# Mutating an antibody Fv against an NFACT RNA binding domain-containing protein

Target, an NFACT RNA binding domain-containing protein from Bacillales: TVDDIDDIRDELAEQGFMKQRKQSKKKKQSKIQLQTYHSTDGDTILVGKNNKQNDYLTNKKARKNHLWFHTKDIPGSHVVILNESPSETTIKEAAMLAGYFSKAGSSAQIPVDYTEIRHVHKPSGAKPGFVTYDSQKTLFA

Starting Fv, each chain numbered sequentially: VH: QVQLVESGGGVVQPGRSLRLSCAASGFTFKNYLMHWVRQAPGKGLEWVALISYDGSLKYYSDSVKGRFTISRDNSKNTLYLQLKSLRPDDTAVYYCVGGDSPGSSAGFEHWGQGTLVTVSS VL: DIQMTQSPSSLSASIGDRVTITCRASRHIGYRLNWYQHKPGRAPKLLIYEISSLEAGVPSRFSGSGSGTDFTFTISSLQPEDFATYYCQQDIINSSAFGGGTKVDIK

Folding the sequences together gives this model.
Amino acid sequence: TVDDIDDIRDELAEQGFMKQRKQSKKKKQSKIQLQTYHSTDGDTILVGKNNKQNDYLTNKKARKNHLWFHTKDIPGSHVVILNESPSETTIKEAAMLAGYFSKAGSSAQIPVDYTEIRHVHKPSGAKPGFVTYDSQKTLFA
Amino acid sequence: QVQLVESGGGVVQPGRSLRLSCAASGFTFKNYLMHWVRQAPGKGLEWVALISYDGSLKYYSDSVKGRFTISRDNSKNTLYLQLKSLRPDDTAVYYCVGGDSPGSSAGFEHWGQGTLVTVSS
Amino acid sequence: DIQMTQSPSSLSASIGDRVTITCRASRHIGYRLNWYQHKPGRAPKLLIYEISSLEAGVPSRFSGSGSGTDFTFTISSLQPEDFATYYCQQDIINSSAFGGGTKVDIK
């Protein structure tokens, strides 16, 4: 089971579903780079891979009606689908990415919460990436 | 200010059991992954176990799996480690550790002072 | 299991020296690499998380870098209070592991 997470990482990388070589050119604003993925249906999925990226993605980049994904009860990446009306396939793939980039390495099924960005809040004074959220649905990935 | 205070360590014979407790204050305990980390005399740090925010997920190092049980009581802000079938190589200082919070990964931020467990005949 | 190989196991350096410690993971661990300082009789202290992020209150002479499997910790100008053992750690939730440690002694 420990190796399942690594297999998922390798498989995602090999299928072209994975992070593109996202080399932001030039500007100091491009200092925070998000990982970009494309779903089977062609939707763009953004992934934060550390606290700064997660904070930027959730609190600055994403719009209020975008879906936000995060593993339940376990630390991990914030994942956002940029399509406001994503297909069920894209939703499942975003949940899989959230599980893949979580700290729950060996679990074969990981509960993943998702909700609209409007329901995700950073409390005043919190460290980058810390959020509370509500109105979520849960999907096992 | 954050405080983690371990208790329950002591000297015990091989095969016996101990229960370690860790009282937490100064932060919202239920929002943190909690861990135990130990250090045997003259050795490095060894991660022992972790428990998720609501206690639904528990993970153990191979060296203690089947013998140790981690638990938490969020209403009392207390973390526990039940040590059974103790061996001499379980002798160590055991640290209570607070780690990540929801949505934010910051390593093992908060450490207690440790409690010594000595297993000898 | 992900093994963490830390080197050197010990070193001696003078106040003011640049100290470099390396850590290698047996496979890719993403950003899940942290560094700790541990002094005898005290609890370990988090210095750096997510490869290069300084914990609050940690002096800027401490830094981390690297990616994938190869990581480096640097003290730019060693101070008397930096005598300690330093540990890298990967913190993947079900298999967290520390490196073997590097004891830093003053000459």

All complexes here were modelled, so both structures and binding outcomes are predictions rather than measurements.

## The light loops and heavy position 57

The first variant was light I93G. Ile93 had packed against target Ile74, Lys103 and Ala104, with a backbone hydrogen bond to Lys103. The modelled interaction got stronger, and this became the reference. Gly93 still bonded to target Lys103, and the pose shifted, adding a backbone bond from heavy Tyr53 to target Asp73 while costing heavy Asp100 its salt bridge to Lys103. Removing the side chain may have let the Fv settle differently.

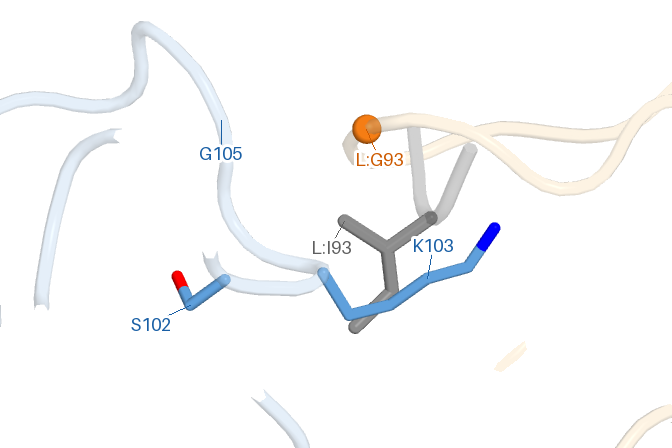
Light I93G near target Ser102, Lys103 and Gly105, with the old side chain gray, the new residue orange and the target blue. Throughout, dashed lines are the polar contacts of just the one model drawn; the description keeps to bonds found in a majority of the models.

Next came heavy L57M + light G30R. Leu57 had rested on target Ile74, while Gly30 had no steady contact. The predicted interaction weakened. Met57 reached only the same Ile74, Arg30 merely grazed the target, and a pose shift cost light Asn94 its backbone bond to target Lys103. Either mutation could have been responsible.

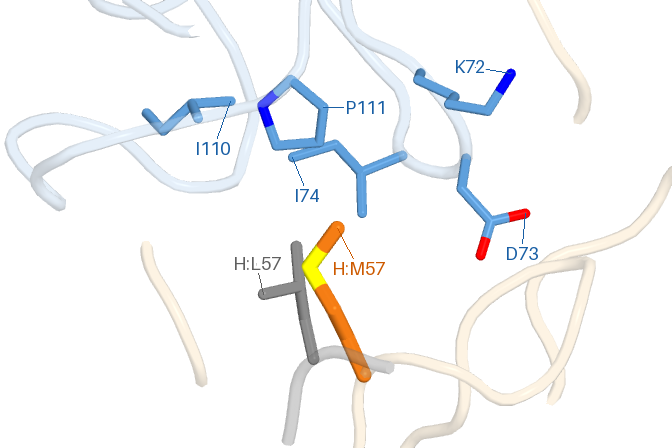
Heavy L57M near target Asp73, Ile74 and Pro111.

Light D91W replaced an aspartate that held target Lys103 by a salt bridge and a backbone hydrogen bond. This made the modelled interaction much weaker. No reliable pose emerged, plausibly because tryptophan removed the lysine's charge partner and added considerable bulk.

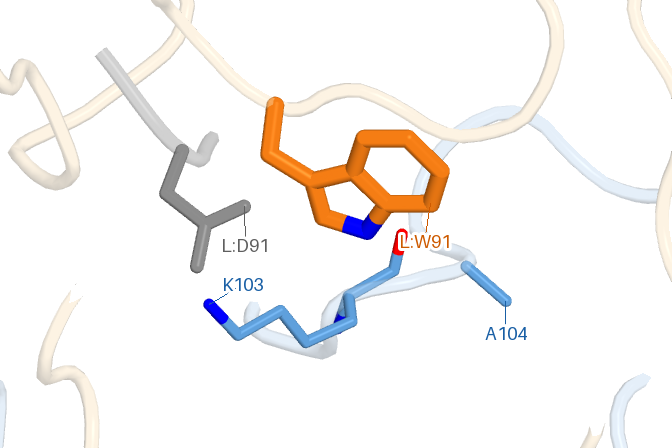
Light D91W beside target Lys103 and Ala104.

In heavy L57F + S105F, the old leucine had touched target Ile74 and the serine's backbone had bonded to target Asn51. The modelled interaction strengthened, and both mutations entered the reference. Phe57 spread across target Ile74, Ala104 and Pro111, while Phe105 kept the backbone bond and added packing on target Pro75 and Gly76. Covering more nonpolar surface probably helped, though neither ring was tested alone.

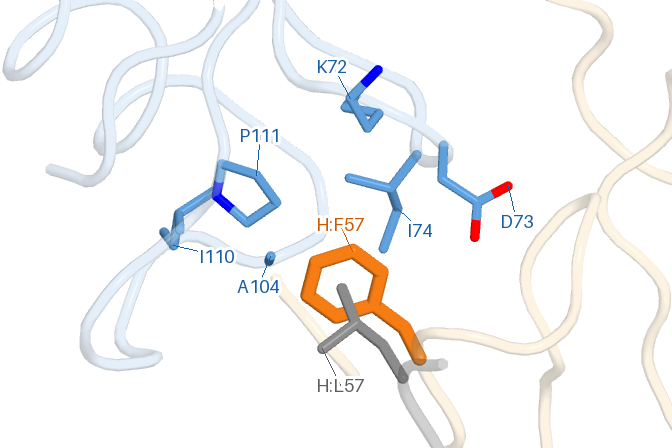
Heavy L57F with target Ile74, Ala104 and Pro111.

Heavy F57I + P102F altered that new ring and a proline lying on target Phe130. The predicted interaction stayed about the same, so the reference was kept. Ile57 touched only target Ile74, whereas Phe102 reached target Phe130 and Tyr133. A loss at one site may have offset a gain at the other.

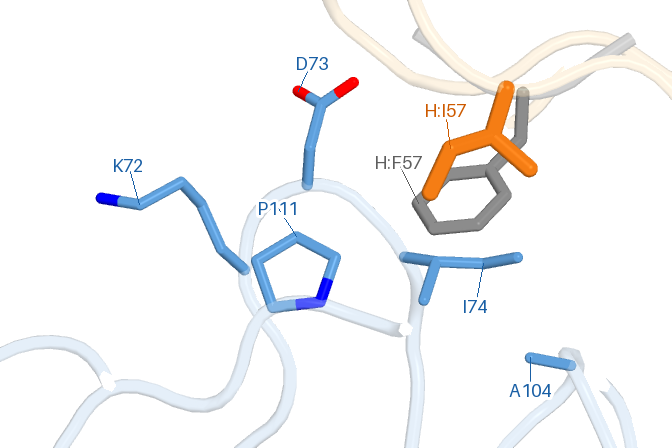
Heavy F57I with target Ile74, Ala104 and Pro111.

## Heavy CDR2 and the target's Asp73 loop

Heavy S52Y + G55K changed a serine hydrogen-bonded to target Asp73 and a glycine that just brushed it. A much weaker modelled interaction followed. The complex could not be placed with confidence, so the cause was uncertain: tyrosine may have crowded the aspartate, or lysine may have strained the binder's turn.

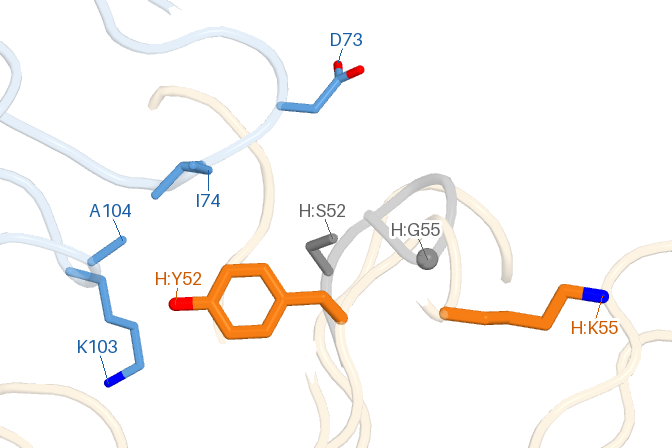
Heavy S52Y + G55K near target Asp73 and Ile74.

Heavy Y53V removed a ring that lay across target Asp73, Ile74 and Pro75, at a position whose backbone also bonded to Asp73. The modelled interaction got weaker. Val53 touched only Asp73, the pose moved, and heavy Ser52 and Asp54 lost hydrogen bonds to it. The ring apparently helped seat its neighbors.

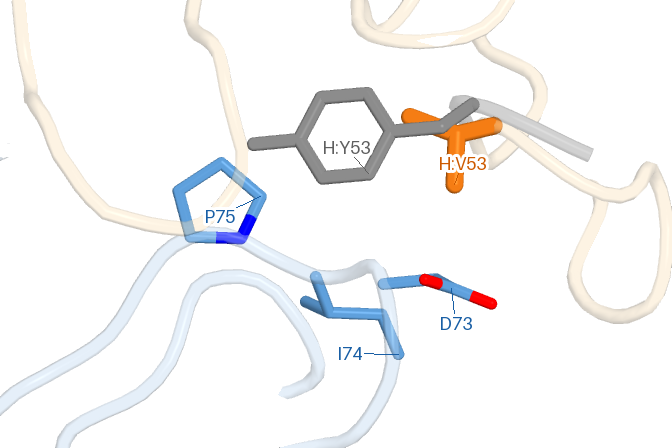
Heavy Y53V against target Asp73, Ile74 and Pro75.

## Heavy CDR3 and the surrounding loops

Heavy P102V again replaced the proline on target Phe130. Little changed in the predicted interaction, and proline stayed. Val102 packed on target Tyr133 instead and made a backbone bond with target Val131, apparently an even trade.

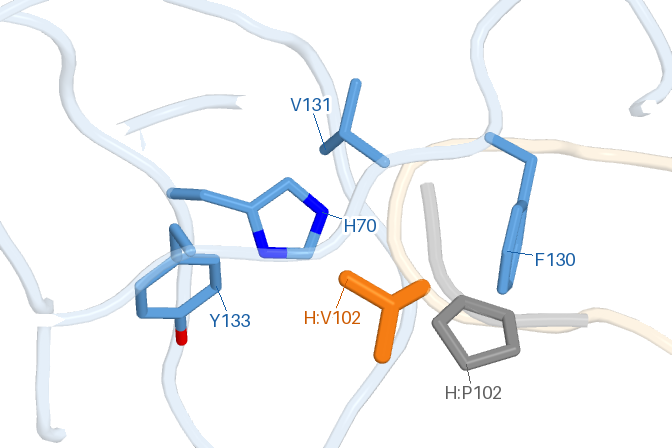
Heavy P102V among target Phe130, Val131 and Tyr133.

The next variant was heavy A106G + light E50N. Ala106 had only skimmed target Lys127, but Glu50 had packed on target Asn50 and Asn51 and bonded to the Asn51 backbone. The modelled interaction weakened sharply. Light Asn50 bonded to the target Lys49 backbone instead, Gly106 hardly touched anything, and the shifted pose broke bonds from heavy Ser52 and Tyr53 to target Asp73. Losing the glutamate's grip seemed the likelier cause, although glycine could also have loosened CDR3.

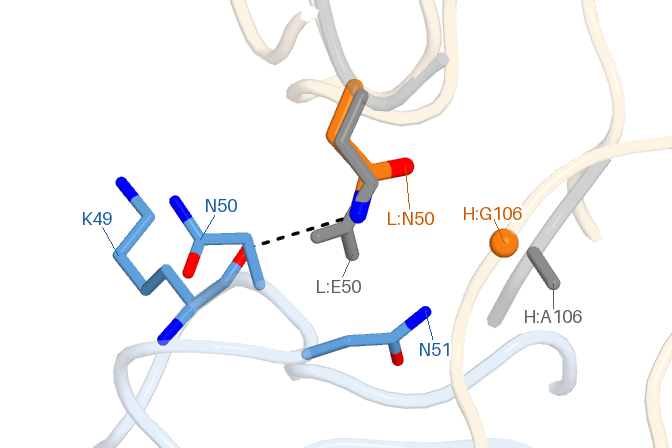
Light E50N + heavy A106G near target Lys49, Asn50 and Asn51.

Heavy N31Y + D54Q changed an asparagine with no steady contact and an aspartate that bonded to target Asp73 through its backbone, placing like charges close together. The modelled interaction came out stronger, making this the new reference. Tyr31 packed on target Phe130 and Thr132, while Gln54 kept the backbone bond without the charge. Added packing and relieved repulsion were both plausible contributors.

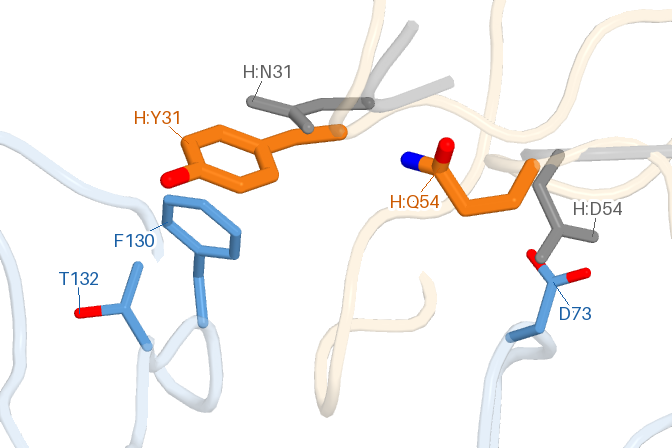
Heavy N31Y + D54Q with target Asp73, Phe130 and Thr132.

In heavy S101G + light S53T, Ser101 had packed on target Phe130 and Ser53 had made no lasting contact. The predicted interaction was essentially unchanged, and neither mutation was kept. Gly101 only grazed target Pro75 and Thr53 stayed clear, suggesting that the Ser101 contact mattered little.

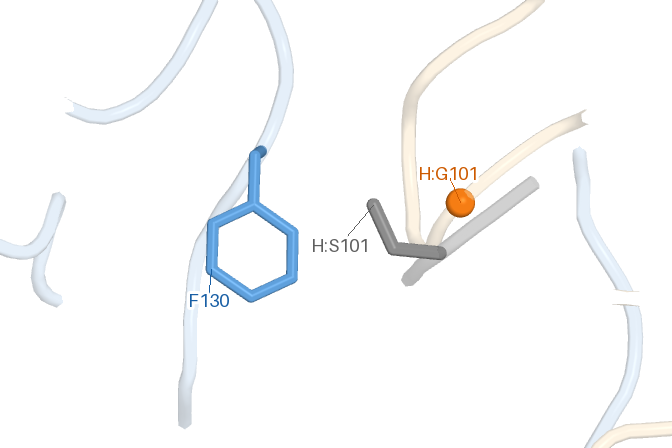
Heavy S101G beside target Phe130.

Heavy Y53D + G103R replaced the ring on target Asp73, Ile74 and Pro75, and a glycine whose backbone bonded to target Asn54, His70 and His78. The modelled interaction became far weaker. Arg103 packed on target Trp68, His70, Val131 and Tyr133, but Asp53 put negative charge beside target Asp73, and heavy Ser52 lost its bonds there. Repulsion and lost ring packing probably outweighed the new contacts, though arginine's bulk may also have hurt.

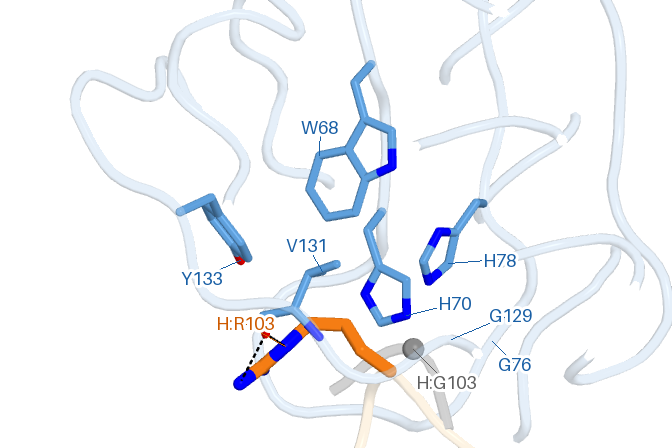
Heavy G103R among target Trp68, His70, His78, Val131 and Tyr133.

## Around target Asp73, Lys103 and Lys127

Heavy Y31R + S52T changed the tyrosine on target Phe130 and Thr132 and the serine bonded to both the side chain and backbone of target Asp73. The result was a weaker modelled interaction. Thr52 preserved those bonds and touched target Ile74, but Arg31 retained only Phe130, and heavy Phe57 lost packing on target Asp73 and Ala104. Either the missing ring or crowding from threonine's methyl group could have explained it.

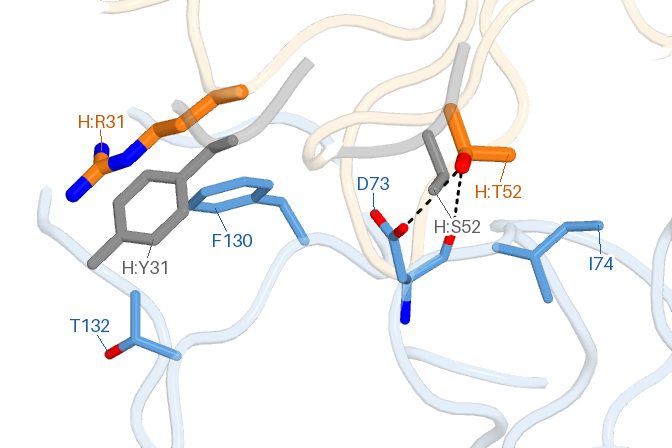
Heavy Y31R + S52T near target Asp73, Ile74, Phe130 and Thr132.

Light N94S altered a residue whose backbone bonded to that of target Lys103. The predicted interaction held level, and the reference stood. Ser94 made the same bond, which needs no particular side chain.

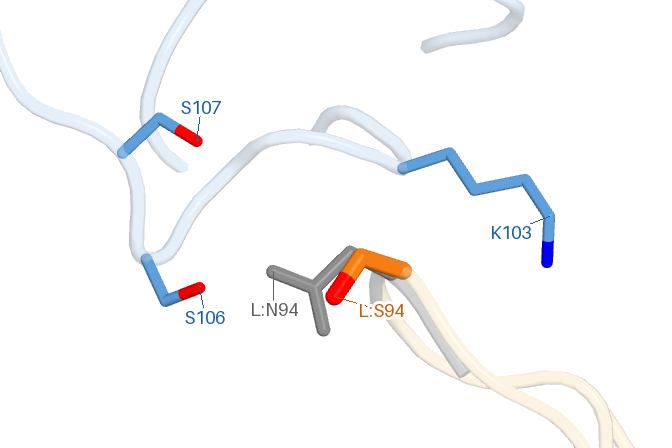
Light N94S near target Lys103, Ser106 and Ser107.

Heavy G55P + light Y49D involved marginal contacts: Gly55 with target Asp73, and framework Tyr49 with target Asn51 and Lys127. The modelled interaction weakened. Both new residues remained peripheral, yet heavy Gly103 and Ser104 lost bonds to target His70 and Asn51, respectively. The direct contacts did not explain this, so the effect may have been on loop shape.

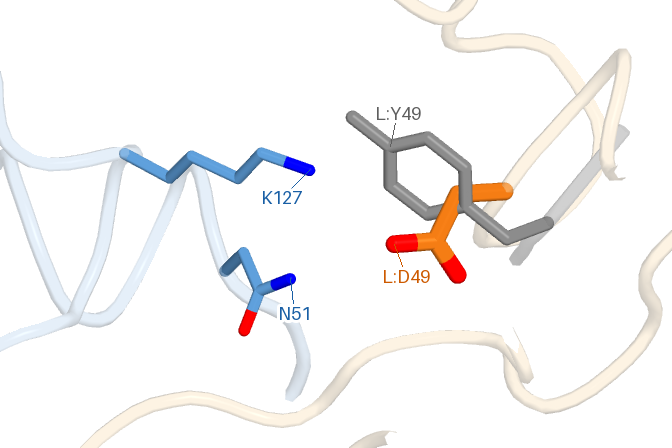
Light Y49D near target Asn51 and Lys127.

Heavy S52E replaced the serine hydrogen-bonded to target Asp73. The modelled interaction got much weaker. Glu52 brought its carboxylate close to that aspartate, and heavy Tyr53 and Gln54 lost their backbone bonds to it. A longer, like-charged side chain probably disrupted the loop's whole grip.

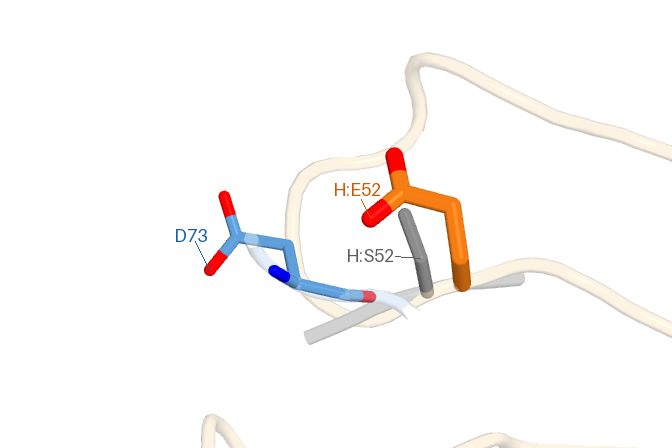
Heavy S52E facing target Asp73.

## What the predictions favor

The best design carried light I93G and heavy N31Y + D54Q + L57F + S105F. Its modelled interaction was far stronger than the starting Fv's, with a confidently predicted interface.

Final Fv: VH: QVQLVESGGGVVQPGRSLRLSCAASGFTFKYYLMHWVRQAPGKGLEWVALISYQGSFKYYSDSVKGRFTISRDNSKNTLYLQLKSLRPDDTAVYYCVGGDSPGSFAGFEHWGQGTLVTVSS VL: DIQMTQSPSSLSASIGDRVTITCRASRHIGYRLNWYQHKPGRAPKLLIYEISSLEAGVPSRFSGSGSGTDFTFTISSLQPEDFATYYCQQDIGNSSAFGGGTKVDIK

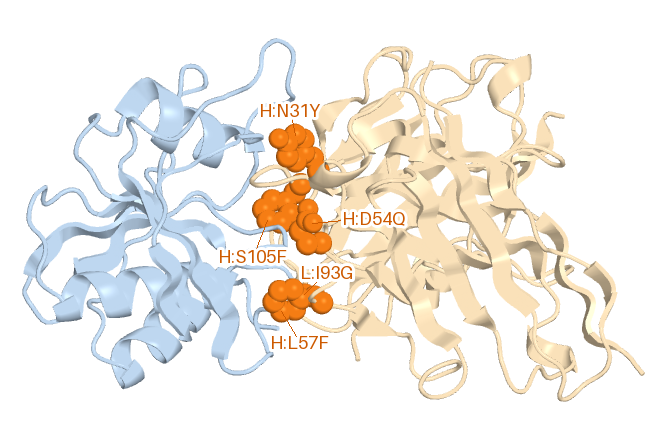
The final complex, with the target pale blue, the binder pale orange and side chains differing from the start as orange spheres.

The predictions favored surrounding target Asp73 with uncharged hydrogen-bonding partners: a small serine at heavy 52, supported by Gln54 and Ser56. On the adjoining Ile74–Gly76 stretch, they favored heavy Tyr53 and the Phe57 and Phe105 pair. Heavy Tyr31 covered target Phe130 and Thr132, although it arrived together with Gln54.

Acidic side chains suited the target's lysines, with light Asp91 at Lys103, and heavy Glu109 and light Glu55 (both untested) at Lys127. Light Glu50 at target Asn51 also looked worth keeping. Glycine was preferred to isoleucine at light 93, while light 94 and heavy 101 and 102 tolerated the substitutions tried.

The models argued against acids or bulk at heavy 52, losing the ring at heavy 53, and replacing light Asp91 with a large aromatic. Variants replacing heavy Gly55 or Gly103 also fared worse, though always alongside another mutation. New contacts elsewhere did not rescue variants that lost heavy Ser52's hold on target Asp73.